# Designing a minibinder for a DUF35 protein

The target is a DUF35 domain-containing protein from Chloroflexota.

Target sequence: MAEYDKQLPLITASNRPFWAAAKRHELVVYKCLNCGSAYLQDSDCTTCGGPRMAWVRASGRGRVFTFCVFHQAFHPAWKGDIPYNVAYVKLDEGPLLVSNIVGCERGDISIGMPVEVVFEDITAEVTLPKFRPVK

Starting binder sequence: GELRRKRLYIEYDPETGELSLLRVVPASDPYVEPEEHVIVVEVLDDAPDGEISEERLRYIMELVRLHLQ

Backbone model:
Amino acid sequence: MAEYDKQLPLITASNRPFWAAAKRHELVVYKCLNCGSAYLQDSDCTTCGGPRMAWVRASGRGRVFTFCVFHQAFHPAWKGDIPYNVAYVKLDEGPLLVSNIVGCERGDISIGMPVEVVFEDITAEVTLPKFRPVK
Amino acid sequence: GELRRKRLYIEYDPETGELSLLRVVPASDPYVEPEEHVIVVEVLDDAPDGEISEERLRYIMELVRLHLQ
């Protein structure tokens, strides 16, 4: 059986709700209730300084902001996956999320391409949000 | 579009982890095996004149930095 041996996300007190929601196959953002600015971790609103923040369900949609394709495996676990992409996805809610674009050929990935979240359950404790093109 | 894919050669300092961009070439250029401590990535150019914007480059370098950790 293949075990997941790639790097796991660093889960902290500030981002734990994000990862707990991902385990439920939900995408959430930490949103300022005053101005609507959104974040991926528990933080103060950097736009308006307002104190009212809440984790809220996100749409699961966004656009490819930028990406790169690695032709080298810097961690041995990635050797079978080269060439592979790593992307910033700009969520509709505003935050940039680092992920991988799946469900298409790497040559079909483009800047501004609309994408939607799909969840990969990789361990009993961790689920990763990945993104696929919107059809 | 036809020259939108670029290959970046990025040097990292193994002691500090600092990155510096050595070369940008069209992805169609012949591949040259990189020297020690040089990372090769393929990126999509976001400018029609074939140059990567400074904003995009900053984010690309951050993706590379995060992946090396």

Every structure and effect described here is a computed prediction, not a measurement.

## Trial 1

Is the target predicted to be held more firmly after changing binder leucine 44 to valine and arginine 56 to tryptophan?

Result: No, about as firmly. The shorter Val44 keeps target Phe67 but loses Ser110 and Ile111, while Trp56 hydrogen-bonds to target Thr66 instead of Phe65. Only improvements carry forward, so the start remains the working design.

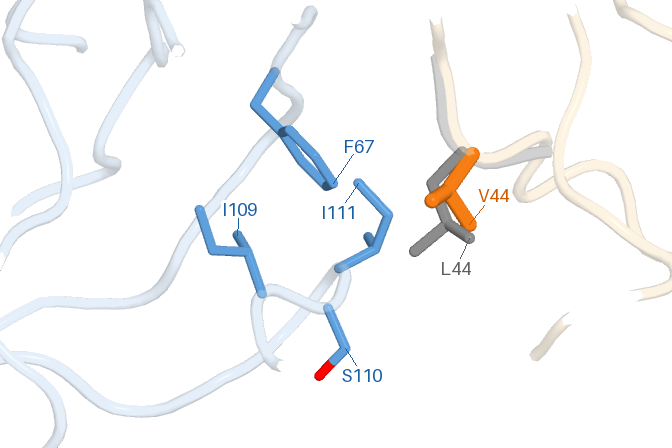
Leucine 44 (gray) to valine (orange), with target Phe67, Ser110 and Ile111 in blue. Dashes in these pictures mark polar contacts in a single prediction; the text follows the consensus of the predictions, so the two can differ.

## Trial 2

Is predicted binding worse or better with leucine 44 to glutamate and tyrosine 59 to arginine?

Result: Better, and both changes join the working design. Glu44 keeps leucine's contacts and adds a hydrogen bond to the target's Ile111 backbone, which leucine's side chain cannot make. Arg59, like tyrosine, lies against target Phe65, Tyr88 and Leu96.

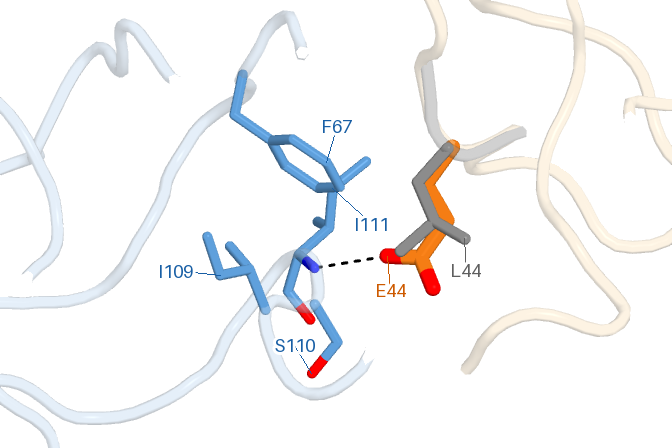
Leucine 44 to glutamate, beside target Phe67 and Ile111.

## Trial 3

Does changing glutamate 44 to phenylalanine and glutamine 69 to arginine hurt modelled binding?

Result: Yes, badly. Phe44 gives up the bond to target Ile111, and Arg69 loses one to target Gln7. Binder Arg5 also lets go of target Arg106 and Ile109, so lost polar contacts may be responsible.

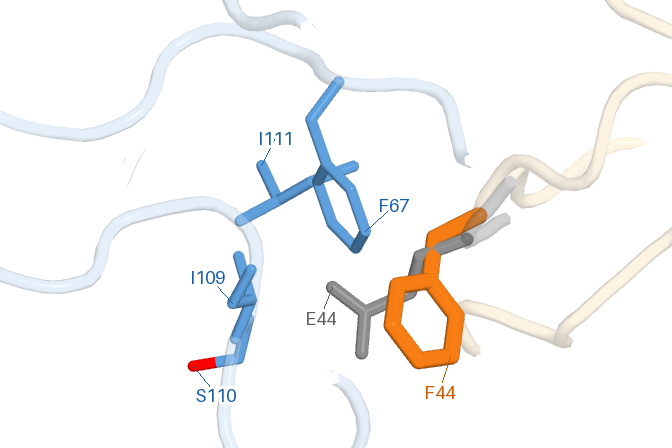
Glutamate 44 to phenylalanine, beside target Phe67 and Ile111.

## Trial 4

Is the binder predicted to be stickier with glutamate 42 to glutamine, arginine 56 to tyrosine and arginine 59 to glycine?

Result: No, less sticky. Gln42 preserves backbone pairing with target Val69, so the trouble probably lies in the binder's helix. There Tyr56 loses the bond to target Phe65, and Gly59 has no side chain to cover that ring.

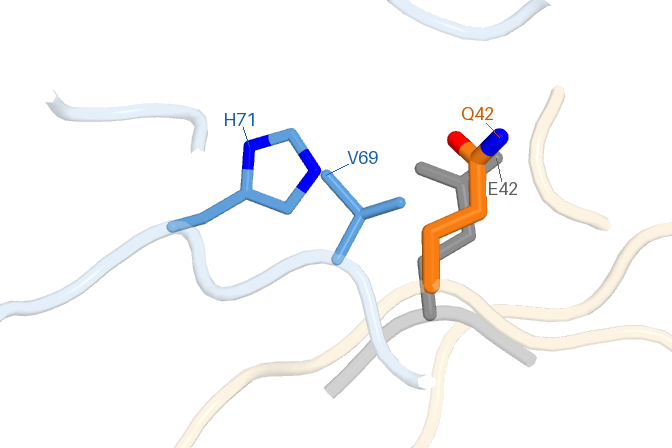
Glutamate 42 to glutamine, near target Val69 and His71.

## Trial 5

With valine 41 to tyrosine and arginine 59 to isoleucine, is the binder expected to hold on as well as before?

Result: No, far less well. Tyr41 still meets target Phe70, but Ile59 loses target Leu96, and binder Val43 and Leu63 leave target Cys68. The bulky tyrosine may wedge the surfaces apart.

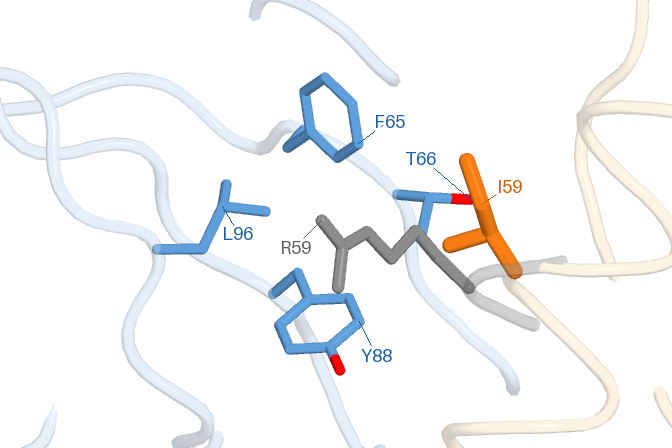
Arginine 59 to isoleucine, near target Phe65, Tyr88 and Leu96.

## Trial 6

Do you think aspartate 45 to valine and histidine 67 to phenylalanine give a firmer predicted hold?

Result: No, about as firm. Binder position 45 makes no lasting contact either way. On the helix, Phe67 keeps target Phe70 and Tyr84 and adds Gln72 and Phe74, without evident benefit.

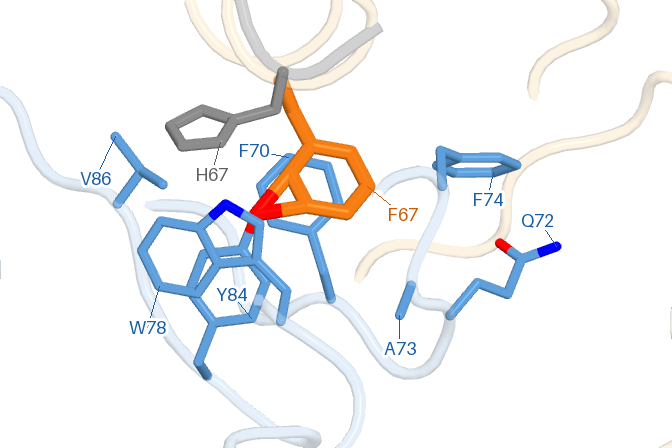
Histidine 67 to phenylalanine, among target Phe70, Phe74 and Tyr84.

## Trial 7

Is computed binding worse or better with glutamate 44 to glutamine and arginine 59 to tyrosine?

Result: Neither; essentially unchanged. Gln44 retains the bond to target Ile111, suggesting that a negative charge is unnecessary. Because Tyr59 is the original residue, this variant also points to position 44 as the source of trial 2's gain.

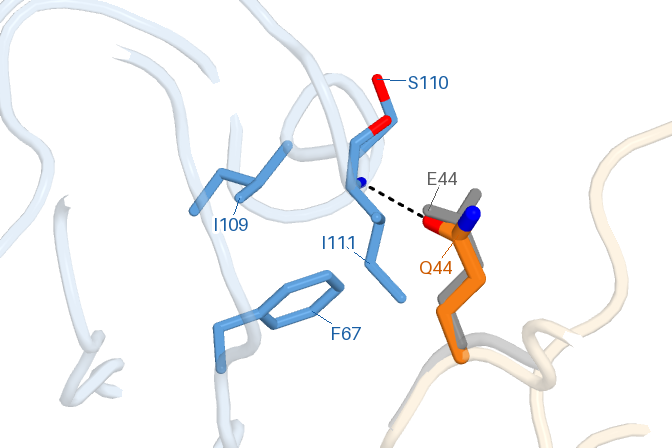
Glutamate 44 to glutamine, beside target Ser110 and Ile111.

## Trial 8

Does changing leucine 3 to arginine and arginine 56 to glutamate hurt predicted binding?

Result: No, it helps, and both enter the working design. Arg3 reaches from a loop to touch target Ile111 and bond to its backbone. Glu56 leaves target Phe65 and Ile111 and hydrogen-bonds to Thr66. Either change could explain the gain.

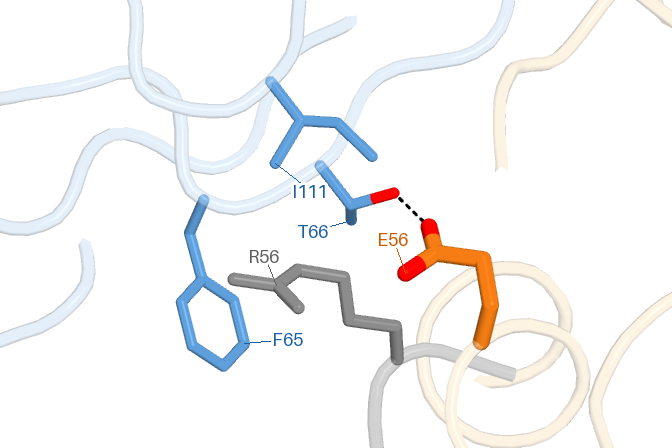
Arginine 56 to glutamate, near target Phe65, Thr66 and Ile111.

## Trial 9

Do valine 43 to leucine, glutamate 44 to arginine and histidine 67 to leucine make the modelled binder stickier?

Result: No, much less sticky. Leu43 loses target Cys68, Arg44 bonds to target Gly107 instead of Ile111, and Leu67 loses target Trp78 and Tyr84. These losses span the binder's strand and helix, and their costs cannot be separated.

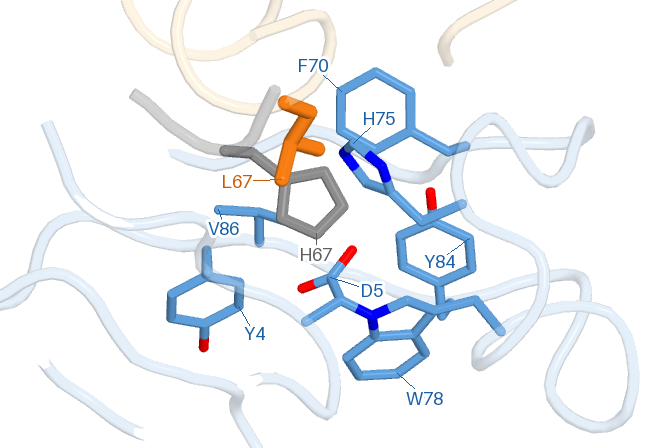
Histidine 67 to leucine, among target Phe70, Trp78 and Tyr84.

## Trial 10

Is the predicted hold as good after tyrosine 31 to phenylalanine and valine 40 to serine?

Result: Yes, about as good. Ser40 loses target His71, which Phe31 now meets from a loop. The backbone hydrogen bond with target Gln72 survives, perhaps explaining the tolerance.

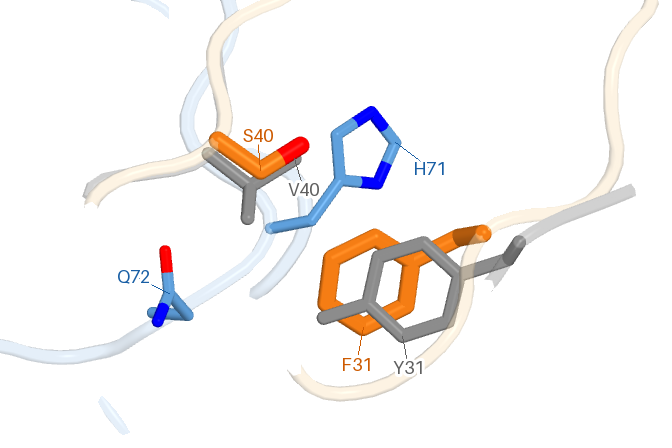
Valine 40 to serine and tyrosine 31 to phenylalanine, near target His71 and Gln72.

## Trial 11

Would you expect firmer modelled binding from arginine 3 to leucine, isoleucine 39 to valine and arginine 59 to tyrosine?

Result: No, about as firm. Val39 still touches target Phe70 and Phe74, and Tyr59 covers target Phe65 and Tyr88. Leu3 loses the bond to target Ile111, hinting that Glu56 matters more than Arg3 in trial 8.

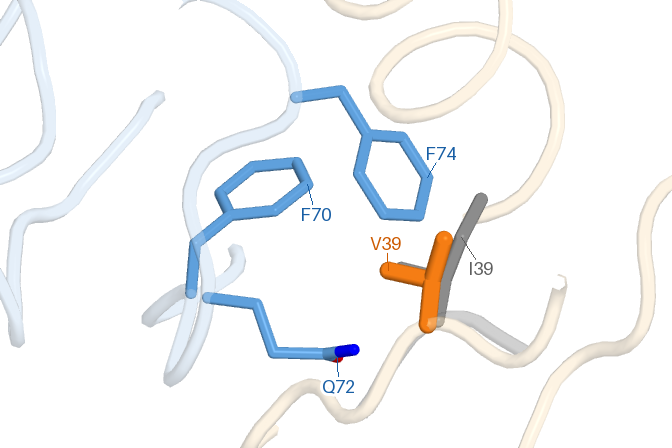
Isoleucine 39 to valine, beside target Phe70 and Phe74.

## Trial 12

Is predicted binding worse or better with glutamate 56 to asparagine, arginine 59 to leucine and histidine 67 to glutamine?

Result: Better, and the working design takes all three. Asn56 keeps the bond to target Thr66, while Leu59 adds target Tyr88, a plausible partner for a nonpolar side chain. Gln67 keeps the bond to target Tyr84, trades Trp78 for Phe74 and gains a backbone hydrogen bond with His75. No single change can claim the credit.

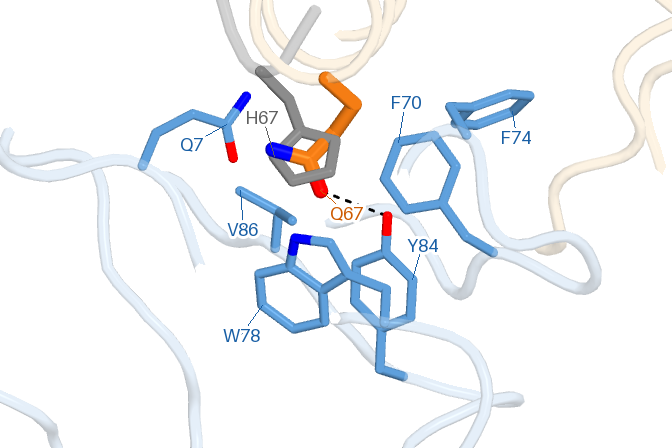
Histidine 67 to glutamine, among target Phe70, Phe74 and Tyr84.

## Trial 13

Do valine 40 to histidine, valine 41 to lysine and glutamine 67 to tryptophan hurt computed binding?

Result: Yes, severely. His40 gains target His71, but Lys41 loses target Cys68, and Trp67 drops the bonds to target His75 and Tyr84. Placing lysine's charge against target Phe70 may add to the cost.

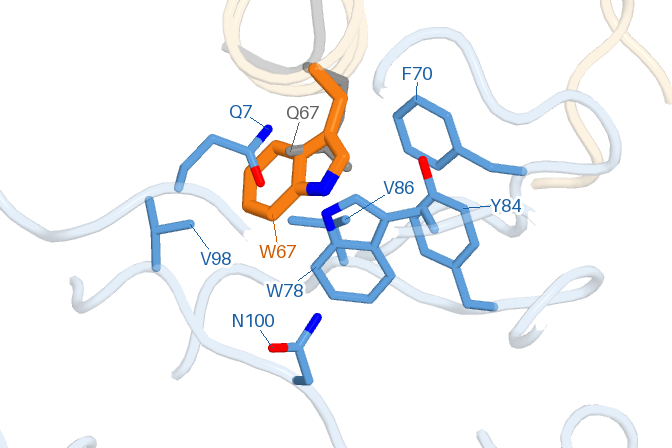
Glutamine 67 to tryptophan, among target Phe70, Trp78 and Tyr84.

## Trial 14

Is the binder predicted to be stickier with isoleucine 39 to arginine, leucine 59 to glutamate and leucine 63 to phenylalanine?

Result: No, far less sticky. Glu59 abandons target Phe65 and Tyr88, and Arg39 brings a charge beside target Phe74. Phe63 loses target Val98 and may crowd the core, since binder Val43 also leaves target Cys68.

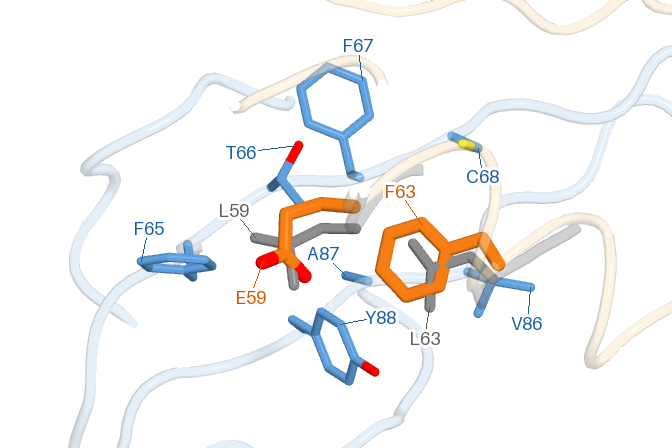
Leucine 63 to phenylalanine and leucine 59 to glutamate, near target Phe65, Cys68 and Tyr88.

## Trial 15

With arginine 3 to leucine and glutamate 42 to leucine, does the modelled binder hold on as well as before?

Result: Yes, about as well. Leu3 still touches target Ile111. Leu42 keeps the pairing with target Val69, which uses backbone atoms and so need not depend on glutamate.

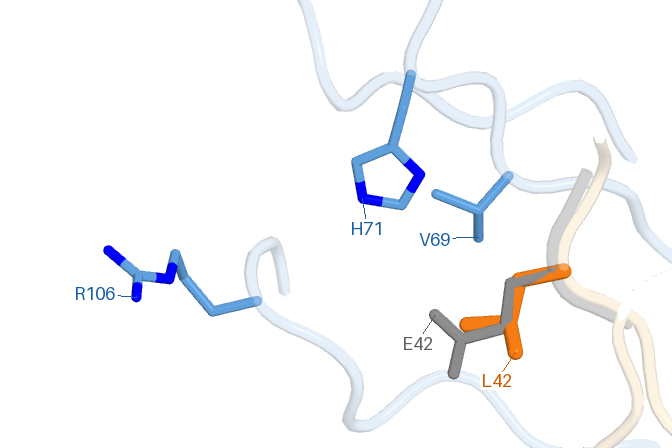
Glutamate 42 to leucine, near target Val69, His71 and Arg106.

## Trial 16

Do you think leucine 59 to lysine, isoleucine 60 to alanine and leucine 68 to phenylalanine tighten the predicted hold?

Result: No, they loosen it greatly. Phe68 retains target Phe74, but Lys59 loses target Tyr88 and the small Ala60 only grazes target Cys68. Thinner nonpolar contact along the helix is a likely cause.

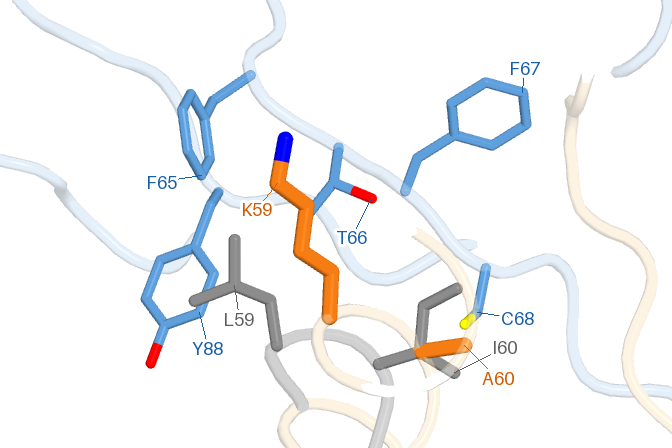
Leucine 59 to lysine and isoleucine 60 to alanine, near target Cys68 and Tyr88.

## Trial 17

Is computed binding worse or better with valine 40 to tyrosine, glutamate 42 to phenylalanine and glutamate 44 to valine?

Result: Worse. The new rings add contact with target His71, Phe67 and Val69. That apparently cannot offset losing the bonds from binder position 44 to target Ile111 and from binder Arg5 to target Arg106 and Gly107.

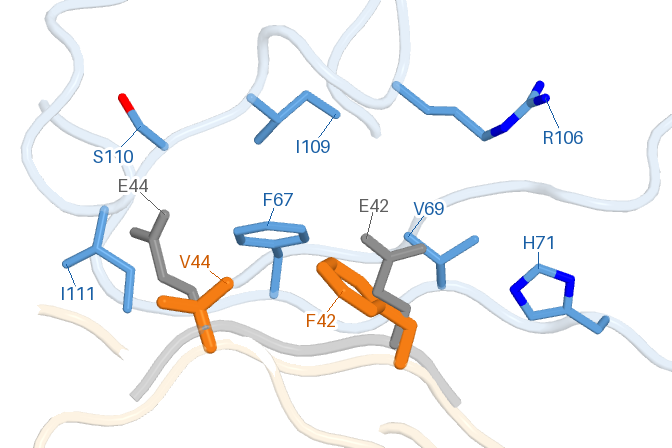
Glutamate 42 to phenylalanine and glutamate 44 to valine, near target Phe67, Val69 and Ile111.

## Trial 18

Does changing proline 34 to aspartate and valine 40 to proline hurt predicted binding?

Result: No, it is essentially unchanged. Loop position 34 only brushes target Gln72 either way. Pro40, lacking a backbone NH, rests against that glutamine instead of bonding to it. Binder Val38 loses its bond there too, so these bonds seem dispensable.

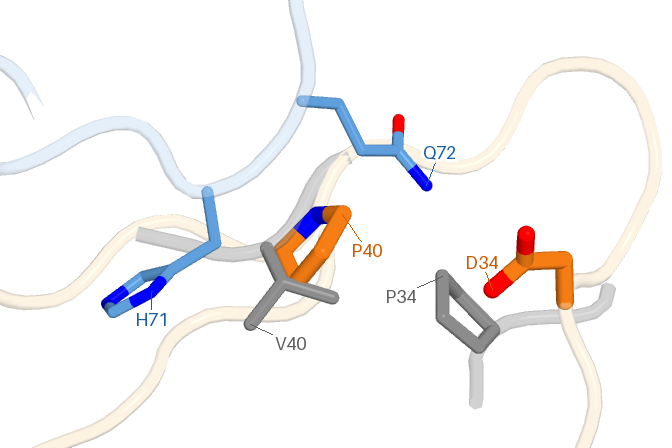
Valine 40 to proline and proline 34 to aspartate, near target His71 and Gln72.

## Trial 19

Do glutamate 44 to aspartate and leucine 66 to alanine make the modelled binder stickier?

Result: No, less sticky. Asp44 keeps the bond to target Ile111 but loses Ser110, and Ala66 no longer reaches target Val98. Binder Arg5 also releases target Arg106 and Gly107. Either shortened side chain could be responsible.

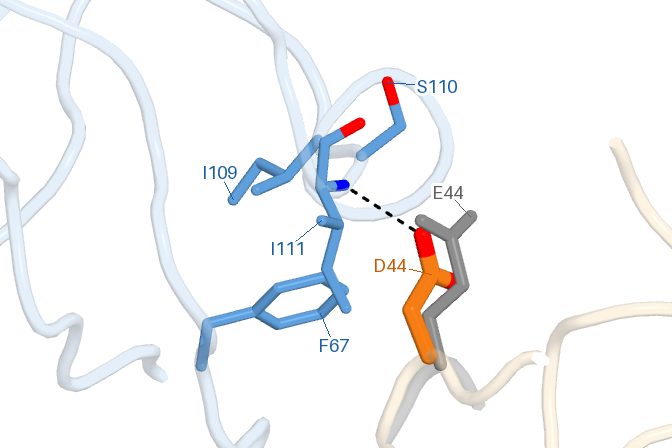
Glutamate 44 to aspartate, beside target Ser110 and Ile111.

## What the target wants

The best design comes from trial 12 and is predicted to bind far better than the start, with a confidently modelled interface. It carries Arg3, Glu44, Asn56, Leu59 and Gln67.

Final sequence: GERRRKRLYIEYDPETGELSLLRVVPASDPYVEPEEHVIVVEVEDDAPDGEISEENLRLIMELVRLQLQ

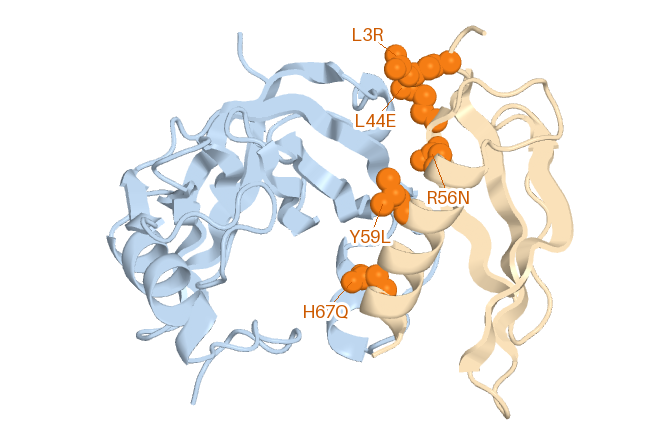
The final complex, with the target pale blue, the binder pale orange and side chains that differ from the start as orange spheres.

The predictions favor a binder strand paired through position 42 with the backbone of target Val69, beside a core of medium-sized nonpolar residues. Binder Val41, Val43, Ile60 and Leu63 gather around target Cys68, Leu59 covers target Phe65 and Tyr88, and Leu66 reaches target Val98. Arginine and tyrosine also serve at position 59.

Around this core, they favor hydrogen-bonding side chains: glutamate or glutamine at 44 for target Ile111, asparagine or glutamate at 56 for target Thr66, and glutamine at 67 for target Tyr84, with binder Arg5 reaching the target backbone around Gly107. Binder positions 3, 40 and 42 appear more forgiving.

The predictions argue against bulk or charge at 41, larger residues at 43 and 63, trimming 59, 60 or 66 to glycine or alanine, and giving up the long hydrogen-bond acceptor at 44. Each warning is an inference from changes made in combination.